The starting design is an antibody Fv modelled against bacterioferritin-associated ferredoxin. Every structure and every effect on binding described here is a prediction from computation, not a measurement.

Target sequence: MYICICNAIRECELRKAARQFGGGGAESVYAKMGKAPNCGHCLEEADEIVQEEREALFEASSAA

Starting design: VH: EVQLVESGGGLVQPGGSLRLSCAASGFTDGIPYMHWVRQAPGKGLEWVAYIQVNGIELYYADSVKGRFTISADTSKNTAYLQMNSLRAEDTAVYYCARHGKTDGYYVAYYDLFVYWGQGTLVTVSS VL: DIQMTQSPSSLSASVGDRVTITCRASQSISNSLAWYQQKPGKAPKLLIYSASRLISGVPSRFSGSRSGTDFTLTISSLQPEDFATYYCQQSYFDRITFGQGTKVEIK

Predicted starting complex, target first:
């Protein structure tokens, strides 16, 4: 499913990028994907998704 | 045990150069990302630069861009900060810092400074 | 660029007091804010990440919260070891920035 229609970004693409780029918010991740947030409507939801992926990785690393 | 140790600070005249080193030990994930953060005497923290150790990503604060170069040597687990054209306002304690331990593939929150060195003092004065 | 404004710049408090420190971002940074504690002559120590999440081993008297672009660090009952300078840090954008710091002193 698309998380950002303005940039044609799917949720799975964003989750993969958040794992690869472990810093910055969704706007920074979009830039590293070669995208820009044209309308801004998707940033809040995208930021939640990015945070979810990083927290999952962080918990897994600290559990070891 | 894990440790970051900075070295290479000292007294230098304006326009001079110094090279700082940050030696990492005890980390089993290598050093995927490394940052430099400085603090002028009696002042707050200022982020300076970071490197993704594979050398692909480099970022600098505007205040040092063009004068400082960050690099790393993975065989020595050491990051470097080459400082050129030094100015009085570069006087500070320089810390290296890094994120938490990882599984070696993905780094969550490379911009959260879990580990810090003791700092090395750079004084730029005539 | 984004500015992180901390208030107050310093405060005096007694052991047992509730202490509140505020950090305001000049634009939205979502939850991408961390809090650090620094004692004289020492490197900073990370306390809180993602606005409200405590680092393992940090005492539960520390808490963080967000309201829009305003972020708060609260110490519910100040202890002798909590006298230090506190910094907020945003990392929503590639260029990391810190607030100017808040010094918590013994009254």
């Amino acid at each position: 499913m698309y998380i950002c229609i303005c940039n044609a970004i799917r949720e799975c693409e964003l989750r993969k990028a958040a794992r690869q780029f472990g810093g910055g918010g969704a706007e920074s991740v979009y830039a590293k994907m070669g995208k820009a947030p044209n309308c801004g409507h998707c940033l809040e939801e995208a930021d939640e998704i990015v945070q979810e992926e990083r927290e999952a990785l962080f918990e897994a690393s600290s559990a070891a | 045990e894990v440790q970051l140790v900075e070295s290479g600070g000292g007294l230098v005249q304006p326009g001079g150069s110094l090279r700082l080193s940050c030696a990492a030990s005890g980390f089993t994930d290598g050093i995927p990302y490394m940052h430099w953060v400085r603090q002028a005497p009696g002042k707050g923290l200022e982020w300076v630069a970071y490197i993704q150790v594979n050398g692909i990503e480099l970022y600098y604060a505007d205040s040092v861009k063009g004068r400082f170069t960050i690099s790393a040597d993975t065989s020595k687990n050491t990051a470097y900060l080459q400082m050129n054209s030094l100015r009085a306002e570069d006087t500070a304690v320089y810390y290296c810092a890094r994120h938490g331990k990882t599984d070696g593939y993905y780094v969550a929150y490379y911009d959260l400074f879990v580990y810090w060195g003791q700092g090395t003092l750079v004084t730029v004065s005539s | 660029d984004i500015q992180m404004t901390q208030s107050p710049s310093s405060l005096s408090a007694s052991v047992g007091d509730r202490v509140t420190i505020t950090c305001r971002a000049s634009q939205s940074i979502s939850n991408s804010l961390a809090w650090y504690q620094q004692k004289p002559g020492k490197a900073p120590k990370l306390l809180i990440y993602s606005a409200s999440r405590l680092i393992s081993g940090v005492p539960s008297r520390f808490s963080g919260s967000r309201s829009g672009t305003d972020f708060t660090l609260t110490i519910s009952s100040l202890q002798p070891e909590d006298f230090a300078t506190y910094y907020c840090q945003q990392s929503y954008f590639d260029r990391i920035t810190f607030g100017q710091g808040t010094k918590v002193e013994i009254k």

HC and LC mark the binder's heavy and light chains, and numbering runs sequentially along each chain. The Fv sits across a glycine loop of the target, G22 to G25, and the neighbouring helices. HC Y109 and Y110 form backbone hydrogen bonds with target G22, HC D111 bonds to the backbone of G24, and LC Y92 pairs with that of G25. HC A108, HC Y109, LC Y49 and LC I55 gather around target F58. Salt bridges join HC E57 to target K32 and LC R53 to target E55.

Each round changes the baseline, the best design so far, and is compared with it.

## Round 1: HC K101R, LC S50R, LC F93I

All three original residues are marginal: HC K101 brushes target S61, LC S50 target Q51 and E55, and LC F93 target E27. The variant ranks lower and has no reliable modelled position. Arginine at LC 50 might suit the nearby acids in charge yet be too bulky, though its effect cannot be separated from the others.

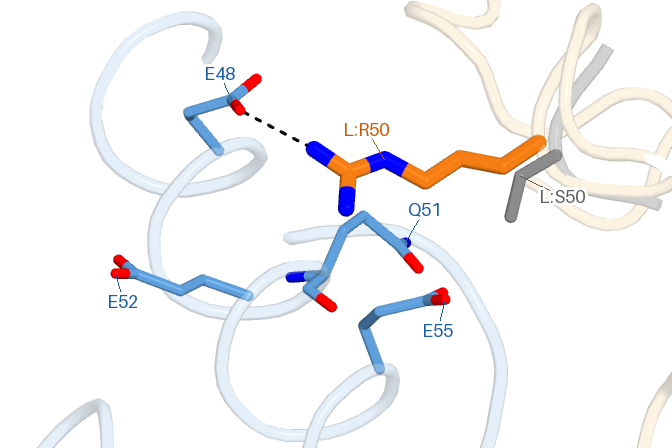
LC S50R near target E48, Q51, E52 and E55, with the old side chain gray, the new one orange and target residues blue. Here and below, any dashes link polar atoms that lie close in one sampled model; the text follows the consensus of the predictions, so the two can differ.

## Round 2: HC Q52N, HC V107Y

HC Q52 has no lasting contact with the target, and HC V107 only grazes target G22. Together the changes give a much poorer predicted binder. The complex is too uncertain to show whether the shorter amide, the larger ring or their combination is responsible.

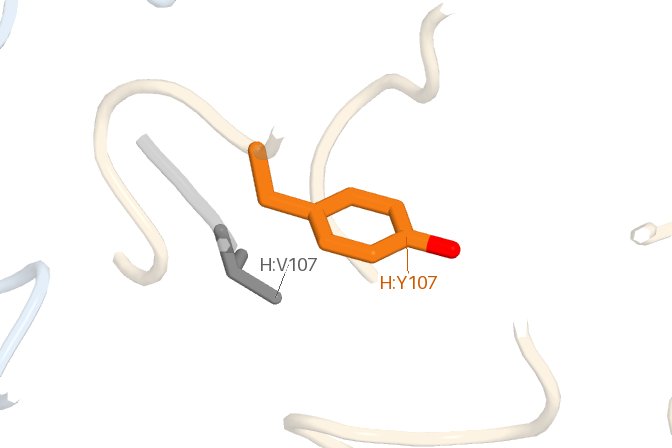
HC V107Y, with no target residue near enough to draw.

## Round 3: HC Y110F, LC Y92G

Both tyrosines bond backbone to backbone with the target's glycine loop and lie against it. HC Y110 also hydrogen-bonds to target K32, and LC Y92 to target D47. This pair is expected to reduce affinity sharply, and no dependable pose emerges. Both hydroxyls are gone, and glycine also removes a ring and may loosen CDR-L3.

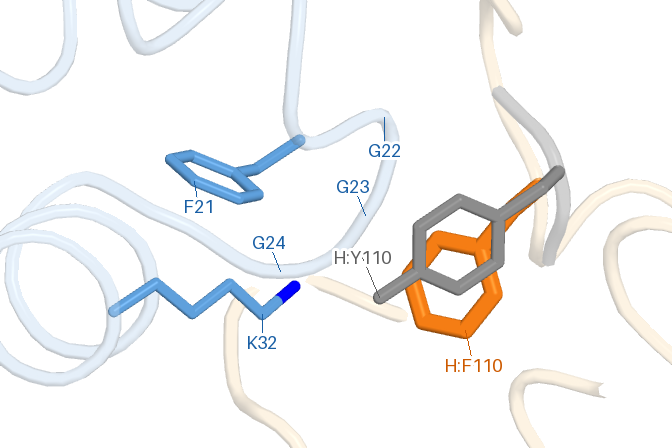
HC Y110F beside target F21 to G24 and K32.

## Round 4: HC Y33V, LC S91A

HC Y33 makes no consistent target contact, while LC S91 skims target G24 and G25. The design ranks far lower and cannot be placed with confidence. Such sparse contacts do not explain the drop; either residue may help support the binder's own loops.

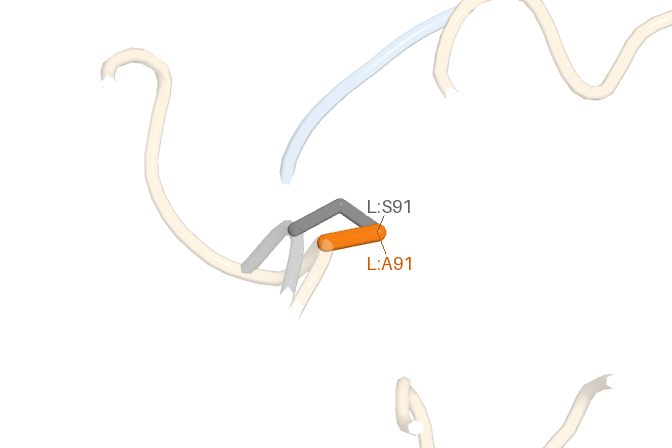
LC S91A, with no target residue within drawing range.

## Round 5: HC Y50R, LC Y92F

HC Y50 lightly meets target K32, and LC Y92 rests against target G25 and D47, hydrogen-bonding to both. The result is a poorer predicted binder with an unresolved pose. Phenylalanine cannot donate a side-chain hydrogen bond to D47, and arginine may be repelled by K32, so either change could contribute.

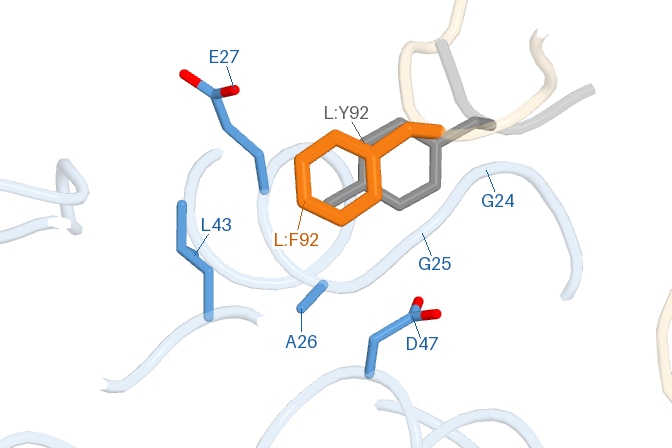
LC Y92F among target G24 to E27, L43 and D47.

## Round 6: HC Y59L, HC Y110L, LC S91G

HC Y59 has no regular target partner. HC Y110 covers target G22 and G23 and bonds to K32, and LC S91 just reaches the glycine loop. The combination is expected to reduce affinity, and its placement is uncertain. Each change removes a hydroxyl, which may cost polar interactions at the interface or within the Fv.

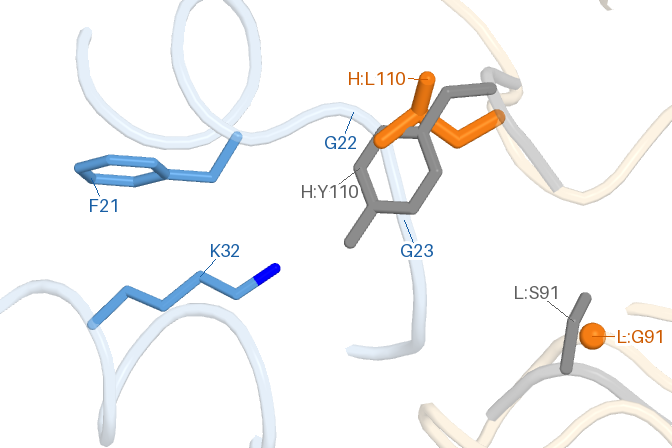
HC Y110L and LC S91G with target F21, G22, G23 and K32.

## Round 7: HC K101D

HC K101, in CDR-H3, makes only glancing contact with target S61. Reversing its charge ranks far lower, with no trustworthy pose. The direct contact seems too slight to account for this. Aspartate may be unwelcome near an acidic stretch of the target, or may alter the shape of CDR-H3.

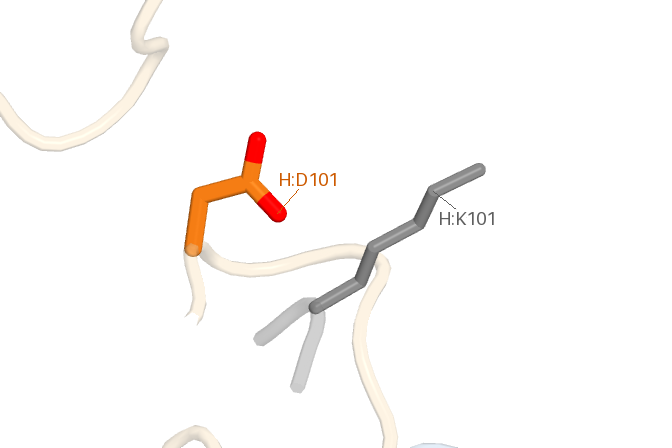
HC K101D, with no target residue close enough to show.

## Round 8: HC A108L, HC Y110Q, LC Y92S

HC A108 nestles against target R54, L57 and F58, while HC Y110 and LC Y92 hold opposite ends of the glycine loop. A large loss of affinity is predicted, and the model settles on no clear complex. Leucine may crowd the helix just as two rings are withdrawn from the loop, but the effects are confounded.

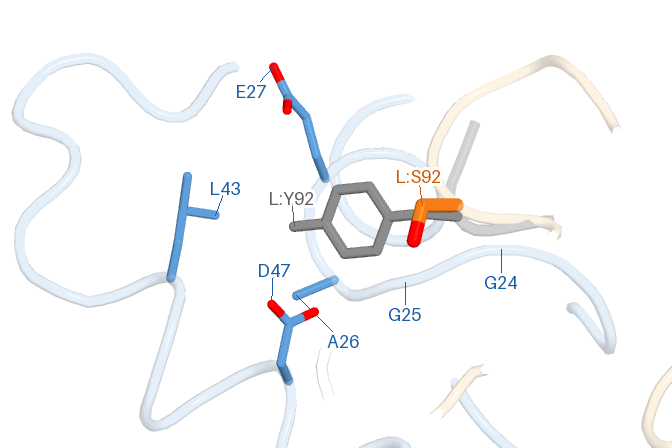
LC Y92S near target G24 to E27, L43 and D47.

## Round 9: HC G100P

HC G100 has no persistent contact with the target. With proline there, the design ranks about level with the baseline. The new ring leans on target F58, but HC Y109 loses its backbone bond to target G22 and its packing against E55, and HC Y110 loses its bond to target K32. The gain and losses plausibly cancel, and the change is not kept.

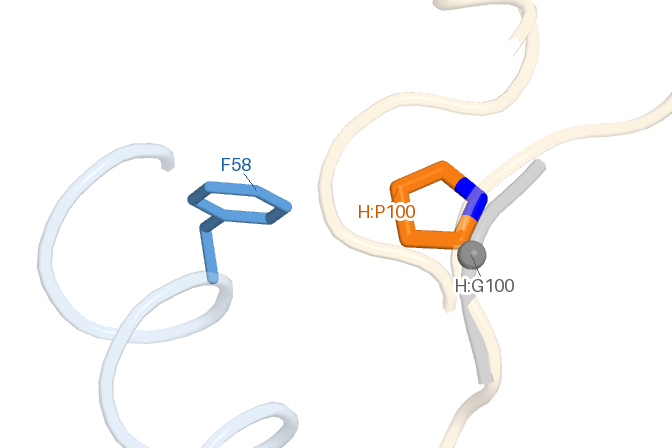
HC G100P next to target F58.

## Round 10: HC A108D

The methyl group of HC A108 fits among target R54, L57 and F58. Aspartate makes a far poorer predicted binder, with no credible docking. Although R54 offers a positive charge, burying a carboxylate against leucine and phenylalanine probably costs too much in lost hydration.

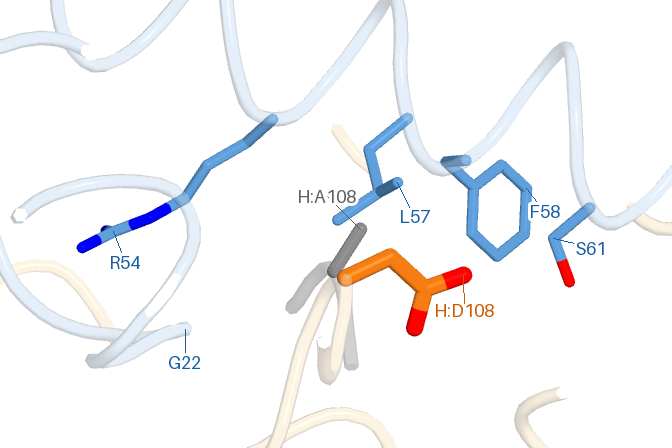
HC A108D amid target G22, R54, L57, F58 and S61.

## Round 11: HC Y109S, LC R53K, LC D94N

HC Y109 bonds to the backbone of target G22 and stretches over R54, E55 and F58. LC R53 forms a salt bridge with target E55, and LC D94 a hydrogen bond with target S28. The variant ranks much lower and its pose is undetermined. Losing the ring that spans loop and helix is a plausible cause, though it is not tested alone.

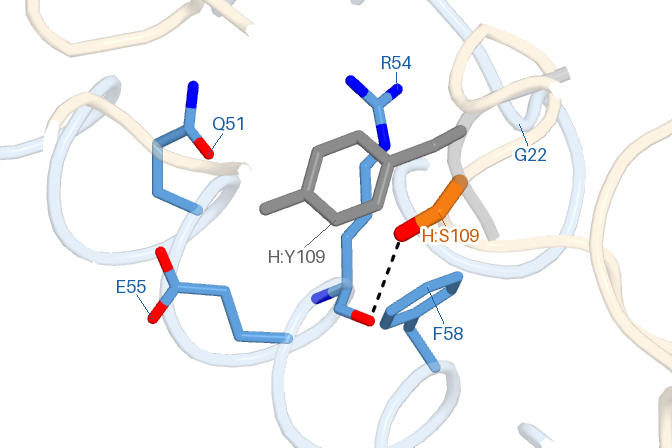
HC Y109S with target G22, Q51, R54, E55 and F58.

## Round 12: HC V107Y, HC Y110T

HC V107 grazes target G22. HC Y110 pairs with the G22 backbone, lies over G22 and G23, and bonds to target K32. The two changes are expected to enhance affinity, and they enter the baseline.

HC Y107 forms a backbone hydrogen bond with target R19. HC T110 gives up K32 but keeps the backbone pairing and adds side-chain bonds to the backbone of target G22 and G23. Nearby, HC Y109 gains a bond to target E55, while HC Y106 leaves target Q20. Glycines expose their backbone, so a short hydroxyl side chain may suit them in a way that phenylalanine, leucine and glutamine do not. Neither change is isolated, and the presence of V107Y in round 2 suggests that its context matters.

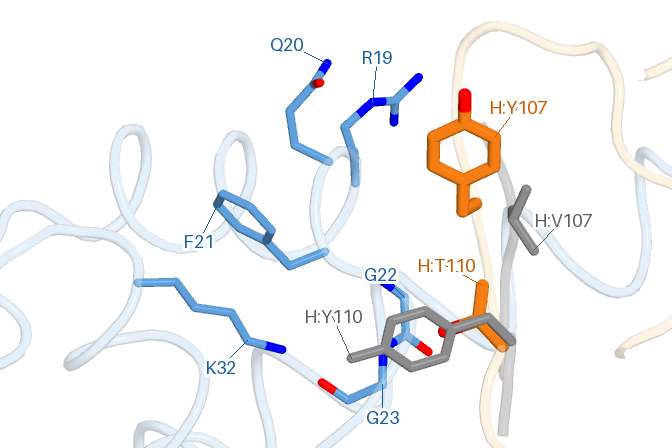
HC Y110T and V107Y along target R19 to G23, with K32 nearby.

## Round 13: HC Y105N, LC N31S, LC S32F

HC Y105 and LC S32 have no stable target contacts, and LC N31 hydrogen-bonds to target Q51. This design ranks higher and becomes the baseline.

LC F32 lies against target G24, G25, D47, V50 and Q51, apparently filling space between loop and helix. LC S31 bonds to target Q51 through both backbone and side chain, and HC Y109 and LC S50 now bond to Q51 too. HC N105 stays unengaged. The salt bridge from HC E57 to target K32 and the bond from HC Y109 to target E55 disappear. The added packing and hydrogen bonds probably outweigh these losses, though the credit belongs to the set.

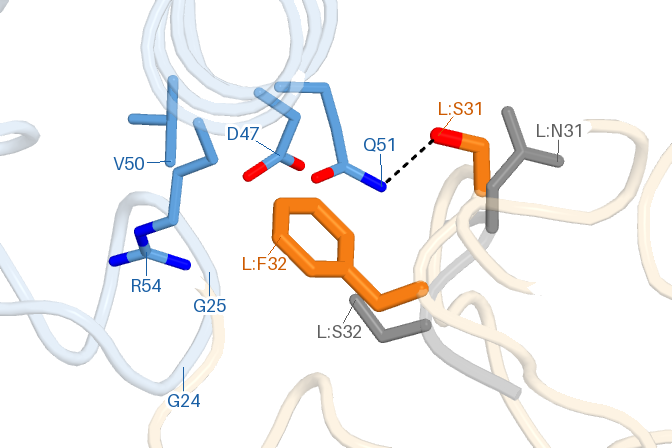
LC S32F and N31S with target G24, G25, D47, V50, Q51 and R54.

## Round 14: HC Y107R, LC D94E

HC Y107 pairs with the backbone of target R19. LC D94 bonds to target S28 and, in this baseline, forms a salt bridge with K32. The variant is a poorer predicted binder. Both hydrogen bonds survive, but LC E94 lacks the salt bridge, and target K32 pairs with HC E57 instead. The longer acid may fit less well, or HC R107 may be disfavored beside positively charged target R19.

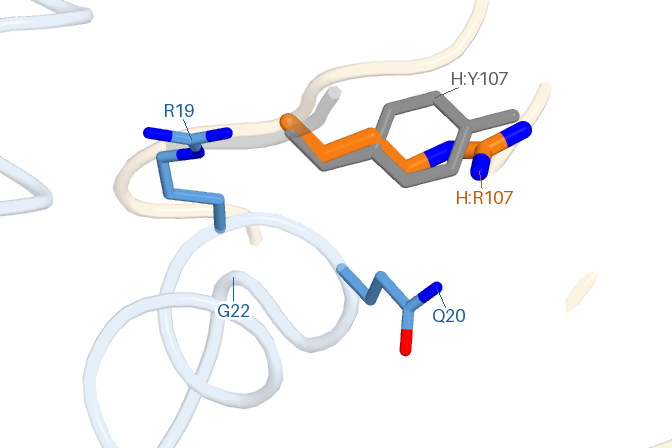
HC Y107R beside target R19, Q20 and G22.

## Round 15: HC Y106L, LC R53K, LC Y92V

HC Y106 rests on target R19 and L57, LC R53 forms salt bridges with target E55 and E59, and LC Y92 engages target G25 and D47. These changes are expected to reduce affinity. HC L106 retains its partners, but LC K53 reaches only E55, and LC V92 keeps just the backbone bond to G25. HC E57 regains target K32, seemingly too little to offset the shorter reach of the new LC side chains.

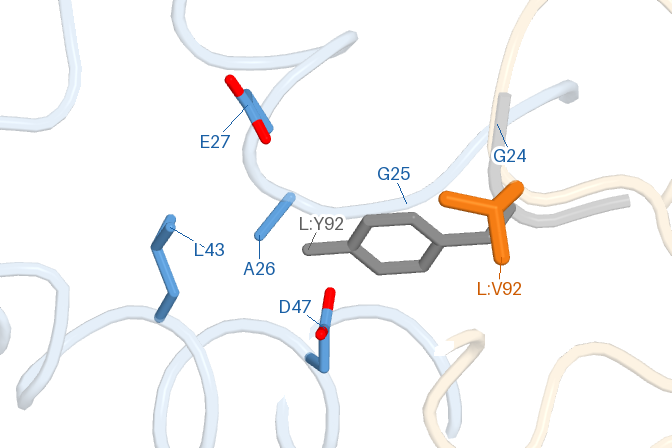
LC Y92V near target G24 to E27, L43 and D47.

## Round 16: HC T102V

HC T102 makes no sustained contact with the target. Swapping its hydroxyl for a methyl gives a design that ranks far lower. Valine is equally unengaged, yet HC Y107 loses its backbone bond to target R19, HC A108 leaves target F58, and HC Y109 bonds to target E55 in place of Q51. The threonine hydroxyl may therefore help hold CDR-H3 in shape.

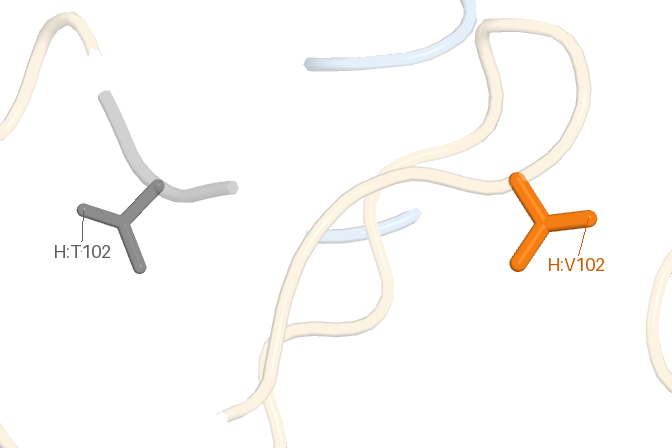
HC T102V, with the old binder laid onto the new pose and no target residue near enough to draw.

## Round 17: LC S91N

LC S91 has only faint contact with target G24 and G25. Asparagine yields a better predicted binder and is carried forward. It is just as peripheral, and the only new contact is HC D111 settling against target G23. The contacts explain little, but a polar group here may support the neighbouring loops, which would also fit the alanine and glycine variants.

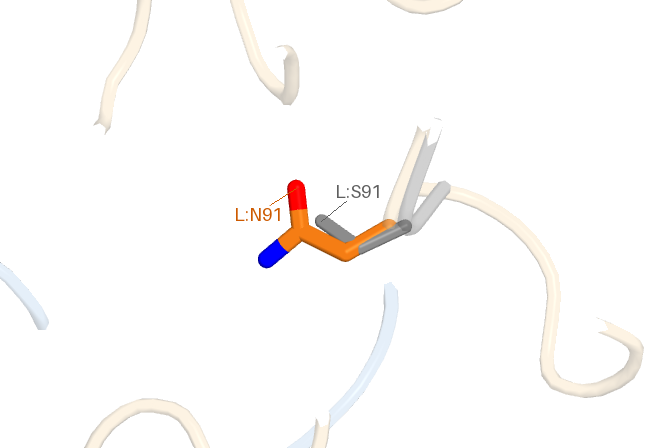
LC S91N, with no target residue in drawing range.

## Round 18: HC Y33G, LC I55L

HC Y33 has no established target contact, and LC I55 sits against target F58. The ranking is essentially unchanged, so the baseline stands. LC L55 maintains the F58 contact, as expected of a similar hydrophobic residue, while HC Y106 slips off target L57. The HC Y33 ring appears dispensable in this setting.

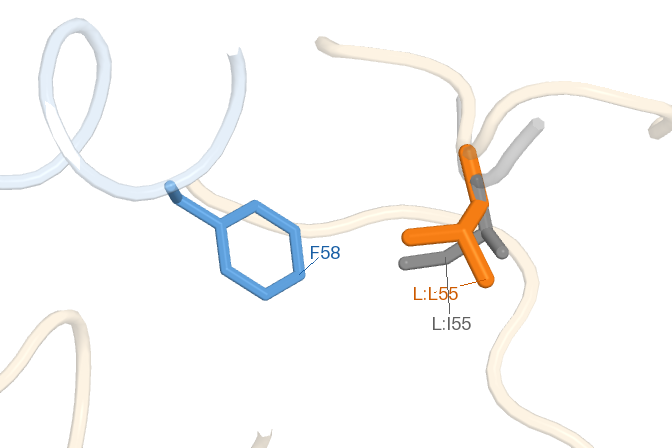
LC I55L against target F58.

## The final design and what the target wants

The best design is the one from round 17, carrying HC Y105N, V107Y and Y110T and LC N31S, S32F and S91N. It ranks far higher than the start, and its predicted interface is moderately confident.

Final design: VH: EVQLVESGGGLVQPGGSLRLSCAASGFTDGIPYMHWVRQAPGKGLEWVAYIQVNGIELYYADSVKGRFTISADTSKNTAYLQMNSLRAEDTAVYYCARHGKTDGNYYAYTDLFVYWGQGTLVTVSS VL: DIQMTQSPSSLSASVGDRVTITCRASQSISSFLAWYQQKPGKAPKLLIYSASRLISGVPSRFSGSRSGTDFTLTISSLQPEDFATYYCQQNYFDRITFGQGTKVEIK

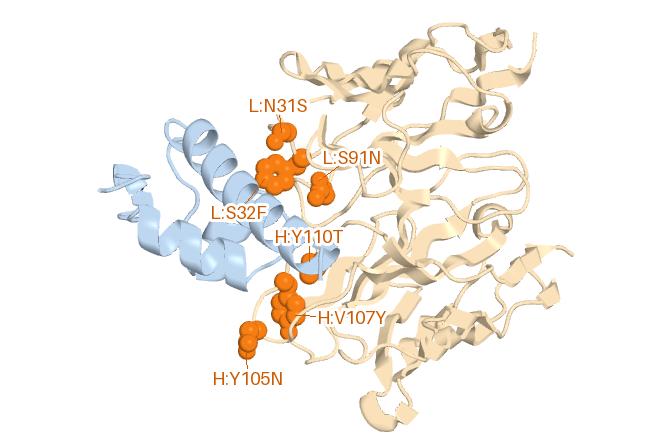
The final complex, with the target pale blue, the binder pale orange and side chains that differ from the start as orange spheres.

The predictions favor a binder that hydrogen-bonds to the exposed backbone of the target's glycine loop and the preceding R19. HC Y107, Y109, T110 and D111 and LC Y92 do this work, with a short hydroxyl side chain suiting HC 110. Aromatic rings at HC 109, LC 32 and LC 92 connect that loop to the helix bearing target D47 and Q51, although their individual contributions are not isolated.

Along that helix, the favored design offers small polar partners to target Q51 at LC 31 and 50, and arginine at LC 53 to span target E55 and E59. Target L57 and F58 take nonpolar contact from HC Y106, A108 and V114 and LC Y49 and I55. On the other side of the loop, LC D94 and HC E57 supply acids for target K32.

The predictions argue most clearly against aspartate at HC 101 or 108 and valine at HC 102. Every variant replacing LC Y92 also ranks lower, though always alongside other changes. Positions with little target contact still deserve care, as the models favor threonine at HC 102 and asparagine at LC 91, probably for the support they give the binding loops.